Q: What is the target?

A: It is a PepSY domain-containing protein from Acetobacteraceae, and the sequence may cover just one domain of it. The binder is a helical miniprotein of 86 residues.

Q: Here is the target sequence: MSFHRSLLAAALLLPGLAFAQPAAPHSADRPPTEAERTRLEQALRDQGYRDWGRIALDRGIWEVDDAMDRQGARRDLRITPDELRIVATDLDDRLANTEETARIEASLRRLGYREFGRIRLDDGLWNVDGAVAADGQRYELTLERETLRVLYREQEG

And here is the starting binder: SNAQMIQALKAELAELEKMINEAEKKVAGDPEKMKTLAKLRKVLGNLQAILKDAMEEDLPPDEAKQILDVIAETAAGLRQKIQEVQ

Predicted starting complex, target first:
């Protein structure tokens, strides 16, 4: 477990990172630093990928375009920032159905979240609007599709 | 281990309750600070409830750990806010 990952997790959970920001748009994506690129590209090779296009960090998740897998197929990937674990390869977009909504809400309630807005797949990861956390603040959440682990959160408004 | 983390969190939440009680004595007569402490006590109550539910459910260890991590991080923020209000 890297200390960098702990800082990002602390950023998601620490009150100090929930700065009293105006209701501004999310940060635009950015390219990796040289060190980040080196680590990510090594992780991609270790996981059997060769040759890829654009790499960007967007709202706590690495986006990697057109990565070639062992079978020669190209995939767009979503990867965790610290563990460098691939969390999405099927980048579908749609609303959650009733069963998925119930499952996601139950999982988030166990984590202390209450009140939920729209729940949708956004590039293969769950996006949950307007979730009120145990600290009383409202967040937009990004969840891993199968495990429902919170990968990233950003305070709303 | 999750068992060790549960015991540590029980102790931390109990300490935070003591800290809120002492802060209330220190800021008695300041309505805005008392209002802030009331909100912080509500957050503490939320954490206590989440921990209680986690202890009572037979959750897979990885799922339980995620919940305990959220409690720990929220409790750290709560500690800081209690210290700041005094």

Where do they meet?

A: The target's site spans helical Arg110 and Leu111, plus loop residues including Gly112, Ala134, Asp135 and Arg149. From the binder's second helix, Val43 rests on Asp135, Asn46 hydrogen-bonds to the backbone of Ala134, and Ile50 covers Gly112. The binder's Leu59, in a loop, lies against Arg110. From its third helix, Glu63 forms a salt bridge with Arg110, Gln66 meets Leu111 and Arg149, Ile67 meets Arg110 and Leu111, and Thr74 meets Asp135. All structures and outcomes here are computed predictions, not laboratory measurements.

Q: How would you describe the impact of the first step, L47N with E73F, on binding?

A: Strongly negative, most likely. The binder's Leu47 and Glu73 only graze the target's Ala134 and Leu14, respectively, yet the variant has no reliable placement. Losing a hydrophobic residue from the second helix may unsettle the fold, or the bulky Phe73 may interfere. Neither mutation can be singled out.

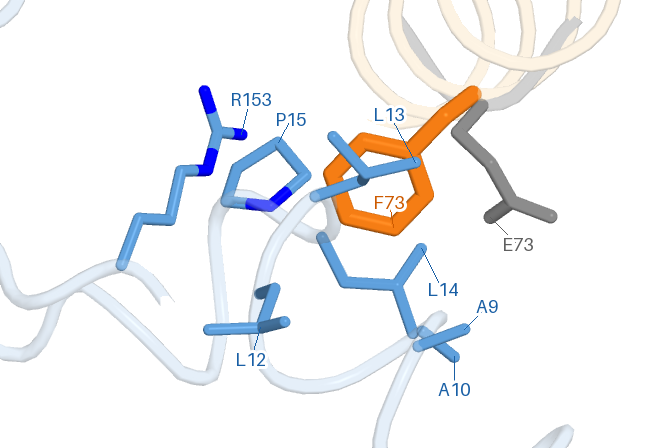
E73F laid onto the earlier pose near the target's Leu13, Leu14 and Arg153, with the old side chain gray, the new one orange and target residues blue. Dashes in these pictures mark polar contacts in a single prediction; the text follows the consensus of the predictions, so the two can differ.

Q: Does binding get worse or better with E73V and T74S?

A: Much worse, most likely. In the binder's third helix, Glu73 brushes the target's Leu14 and Thr74 sits against Asp135; after the mutations, no trustworthy pose emerges. Serine lacks threonine's methyl group and valine removes a charge, so either could contribute.

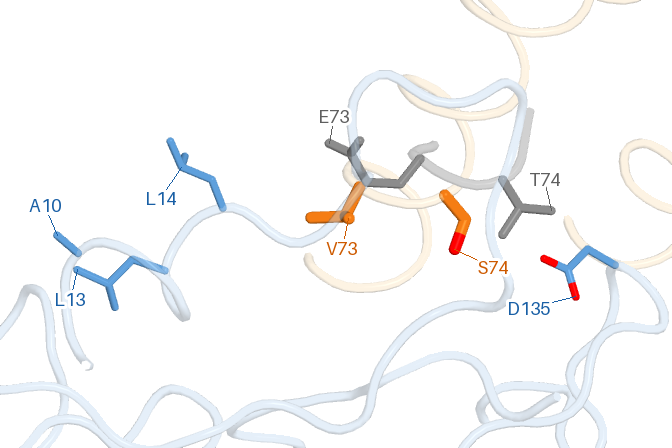
E73V and T74S with the target's Leu13, Leu14 and Asp135.

Q: Suppose someone swapped in E84Q. Would that be an upgrade?

A: No, more of a predicted wash. This position near the end of the binder's third helix has no lasting target contact with either side chain, so its charge seems unimportant. The starting design stays.

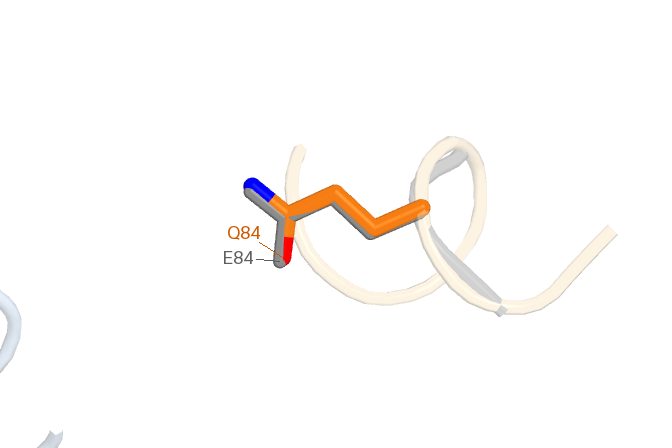
E84Q, with the old binder laid onto the new pose and no target residue close enough to draw.

Q: What is the impact of V43R with L47I?

A: Very negative, by the prediction. In the binder's second helix, Val43 lies on the target's Asp135 and Leu47 skims Ala134, but the variant cannot be placed with confidence. Arginine might pair with aspartate in principle, yet it may be too long here. Isoleucine's branching could also disturb the helix packing.

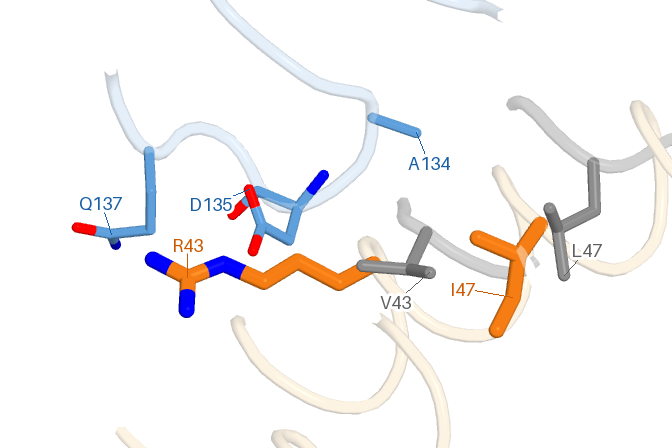
V43R and L47I with the target's Ala134, Asp135 and Gln137.

Q: Is binding worse or better with E57A and V70N?

A: Far worse, most likely. The binder's loop residue Glu57 lightly touches the target's Arg110, and Val70, in the third helix, lightly touches Leu111. The variant has no dependable pose. Alanine removes a charge near the arginine, while asparagine puts a polar amide beside the leucine, and either might be costly.

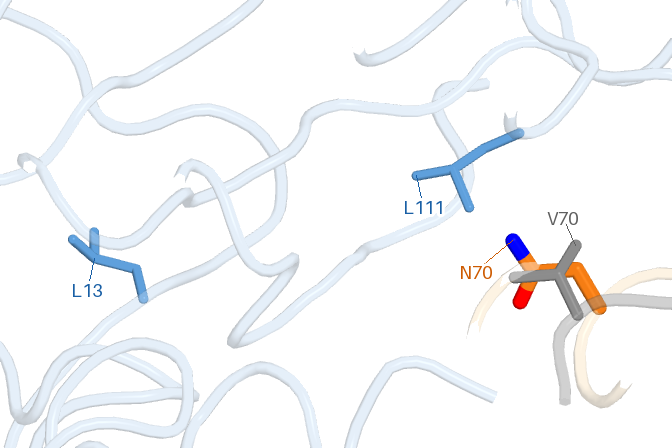
V70N with the target's Leu13 and Leu111.

Q: Would swapping in E12D and V70T be an upgrade?

A: Yes, a predicted upgrade, and it becomes the best design so far. The contacts do not explain why. Position 12, in the binder's first helix, stays clear of the target, and Thr70 grazes the target's Leu111 just as valine does. Threonine keeps valine's branched shape, which may be why it is tolerated, but the gain cannot be assigned to either mutation.

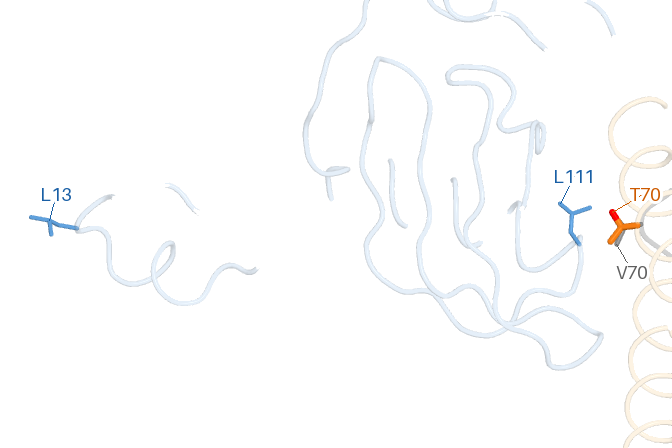
V70T with the target's Leu13 and Leu111.

Q: How would you describe the effect of N46P with I67L?

A: Sharply negative, most likely. The binder's Asn46 hydrogen-bonds to the backbone of the target's Ala134, and Ile67 nestles against Arg110 and Leu111; the variant loses any convincing placement. Proline cannot donate that bond and tends to break helices, making it a natural suspect, though leucine's different shape may also matter.

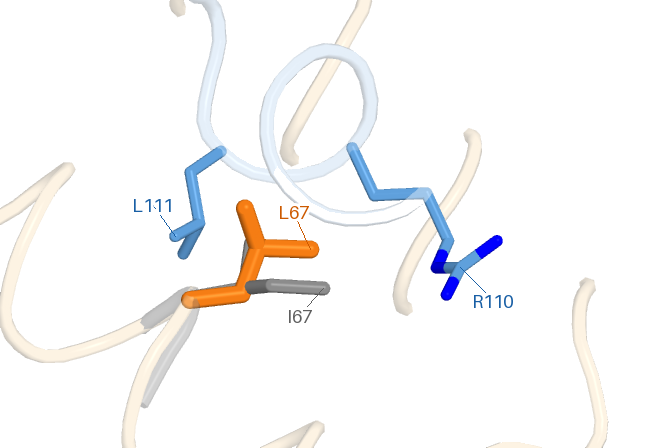
I67L laid onto the earlier pose, with the target's Arg110 and Leu111.

Q: Does binding get worse or better with V43F and L59D?

A: Much worse, according to the prediction, despite new contacts. The binder's Phe43 keeps valine's contact with the target's Asp135 and also reaches Gly136. Asp59 replaces leucine's packing against Arg110 with a salt bridge, and the binder's Gln66 gains a hydrogen bond to the backbone of the target's Val150. These contacts do not account for the drop. Perhaps the ring is too large, or an exposed salt bridge is a poor substitute for hydrophobic packing.

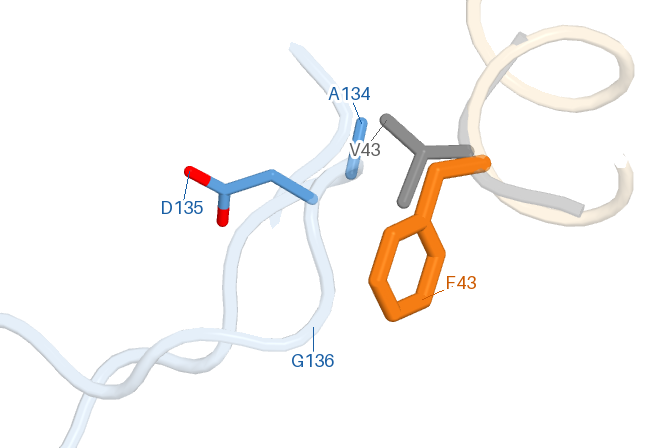
V43F, with the old binder laid onto the new pose, beside the target's Ala134, Asp135 and Gly136.

Q: Suppose someone swapped in E63K and I67F. Is that an upgrade?

A: No, a large predicted downgrade. The binder's Glu63 starts out paired with the target's Arg110, and Ile67 lies on Arg110 and Leu111. With both replaced, the pose is unreliable. Lysine brings a positive charge toward an arginine-rich patch, and phenylalanine may crowd the space isoleucine fills.

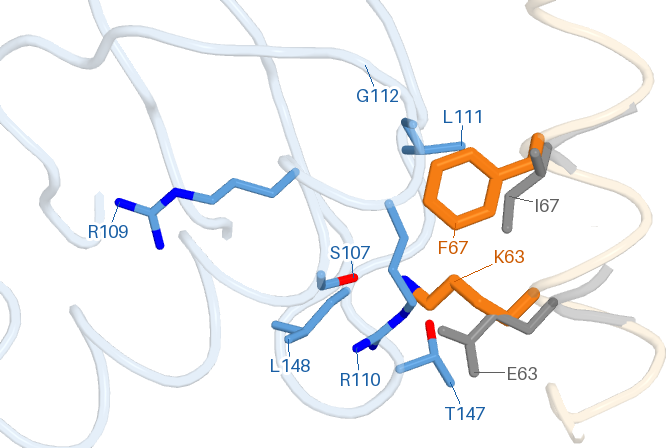
I67F and E63K laid onto the earlier pose, near the target's Arg109, Arg110, Leu111 and Leu148.

Q: What impact does Q66E have on binding?

A: Positive, most likely, and it joins the best design so far. In the binder's third helix, Glu66 keeps glutamine's packing against the target's Leu111 and Arg149 and adds a hydrogen bond to the backbone of Val150. Glutamate has nearly the same shape, but its carboxylate is a stronger hydrogen-bond acceptor and probably suits the neighboring arginine. As the only mutation in this step, it earns the credit.

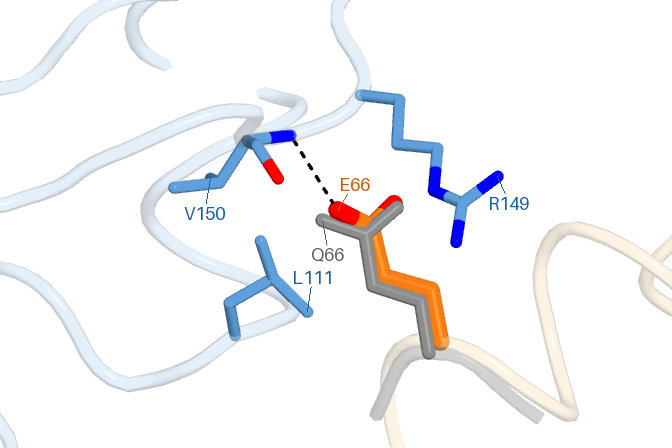
Q66E with the target's Leu111, Arg149 and Val150.

Q: Does G29D make binding worse or better?

A: Most likely neither. In this binder loop, neither glycine nor aspartate holds a contact with the target. The loop appears to tolerate a side chain, but the mutation is not kept.

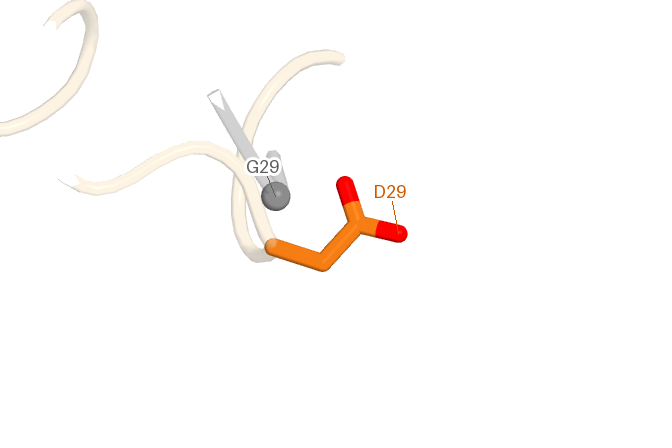
G29D, with no target residue near enough to draw.

Q: Would Q4E be an upgrade?

A: No, the prediction is about level, and Gln4 stays. This position in the binder's first helix has no steady contact before or after. The same swap helps at position 66, which suggests that where the charge sits is what matters.

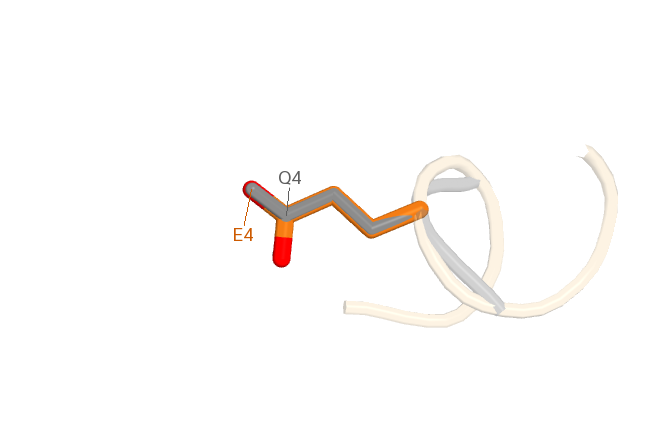
Q4E, with no target residue within drawing range.

Q: How would you describe the impact of I50M?

A: Negative, most likely. In the binder's second helix, Ile50 sits on the target's Gly112, while Met50 reaches both Gly112 and Leu111. Glycine has no side chain and allows a close approach, so compact isoleucine may fit more snugly than long, flexible methionine. Ile50 stays.

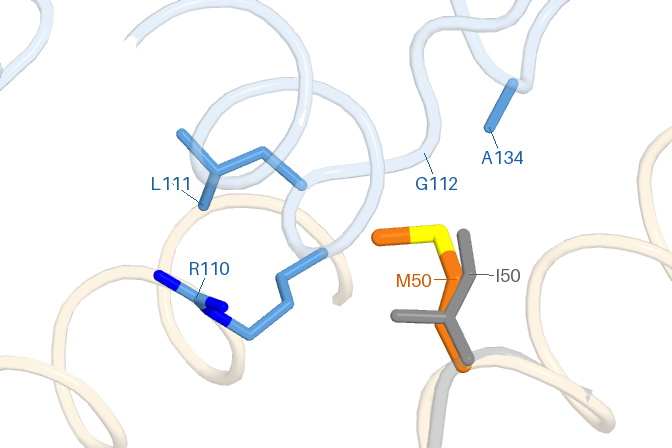
I50M, with the old binder laid onto the new pose, near the target's Leu111, Gly112 and Ala134.

Q: Is binding worse or better with E66Q and K81S?

A: Worse, most likely. The binder's Gln66 still lies against the target's Leu111 and Arg149 but loses the hydrogen bond to Val150. Further along the third helix, Ser81 gives up lysine's faint contact with the target's Gln137, and the pose shifts. The drop agrees with the earlier gain from glutamate, although K81S may share the responsibility. Neither mutation is kept.

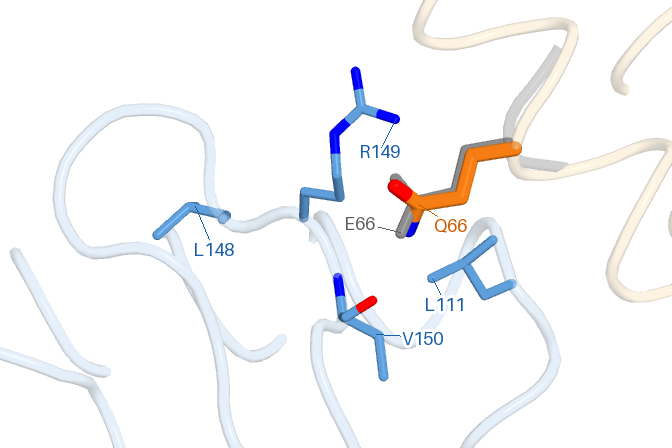
E66Q with the target's Leu111, Leu148, Arg149 and Val150.

Q: Suppose someone swapped in K35A. Would that be an upgrade?

A: No, an expected wash. Neither lysine nor alanine at this spot in the binder's second helix engages the target consistently, so the best design so far is unchanged.

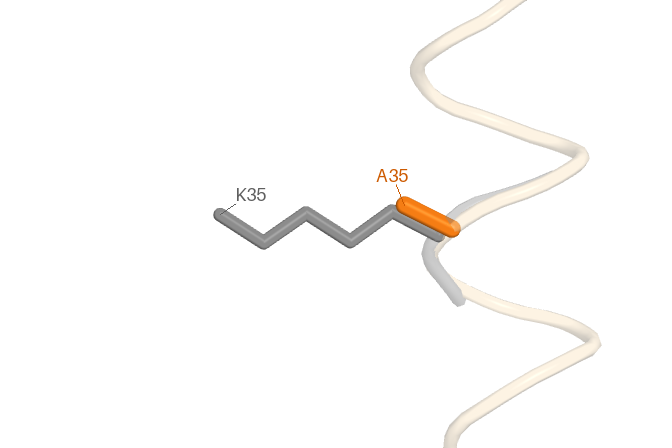
K35A, with no target residue close enough to show.

Q: What is the impact of E63D with E73D?

A: Positive, most likely, and both are carried forward. Going into this step, the binder's Glu63 only brushes the target's Arg110, and Glu73 forms a salt bridge with Arg153. Afterward the pose shifts: Asp63 pairs with the target's Arg149, and Asp73 has no stable contact. Both side chains are shorter but still acidic, which may let the third helix settle toward Arg149. Their separate contributions are unknown.

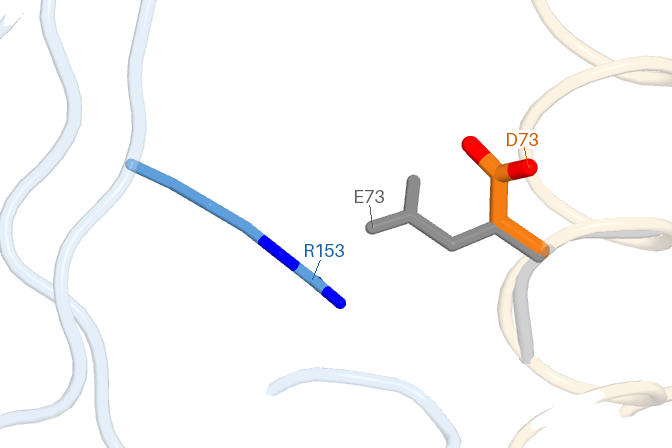
E73D with the target's Arg153.

Q: Does binding get worse or better with T70D and K81L?

A: Far worse, most likely. The binder's Thr70 and Lys81 make glancing contacts with the target's Leu111 and Gln137, respectively, and the variant has no credible pose. A charge beside the leucine may be unwelcome, echoing the variant with Asn70, though both come with a second mutation.

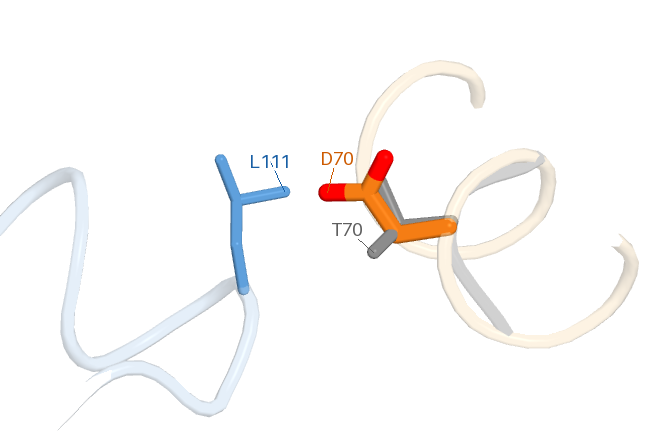
T70D laid onto the earlier pose, with the target's Leu111.

Q: Which design is best overall?

A: The one carrying E12D, E63D, Q66E, V70T and E73D. It is predicted to bind far better than the start, with a confidently modelled interface.

Its sequence is: SNAQMIQALKADLAELEKMINEAEKKVAGDPEKMKTLAKLRKVLGNLQAILKDAMEEDLPPDDAKEILDTIADTAAGLRQKIQEVQ

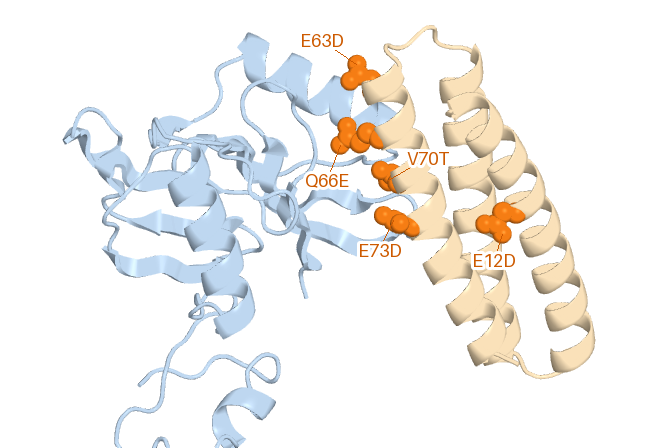
The final complex, with the target pale blue, the binder pale orange and side chains that differ from the start as orange spheres.

Q: So what does this target want from a binder?

A: The predictions favor acidic side chains facing the target's Arg149. In the final design, the binder's Asp63 and Glu66 form salt bridges with it, and the backbone of Asp62 hydrogen-bonds to it. Glu66, which also bonds to the backbone of the target's Val150, has the clearest support.

Beside that, they favor aliphatic packing: the binder's Ile50 on Gly112, Ile67 on Arg110 and Leu111, and Leu59 on Arg110. At the target's Ala134 and Asp135, they favor keeping the binder's Asn46 for its hydrogen bond and the small, branched Val43 and Thr74. Binder position 70 appears to suit a similar shape, threonine or valine.

They disfavor methionine at binder position 50. With less certainty, since these mutations come in pairs, they also disfavor bulky residues at 43 and 67, proline at 46, replacing Leu47 or Leu59, lysine at 63, asparagine or aspartate at 70, and hydrophobic residues at 73. Single mutations away from the interface change little, and extra contacts alone do not ensure better predicted binding.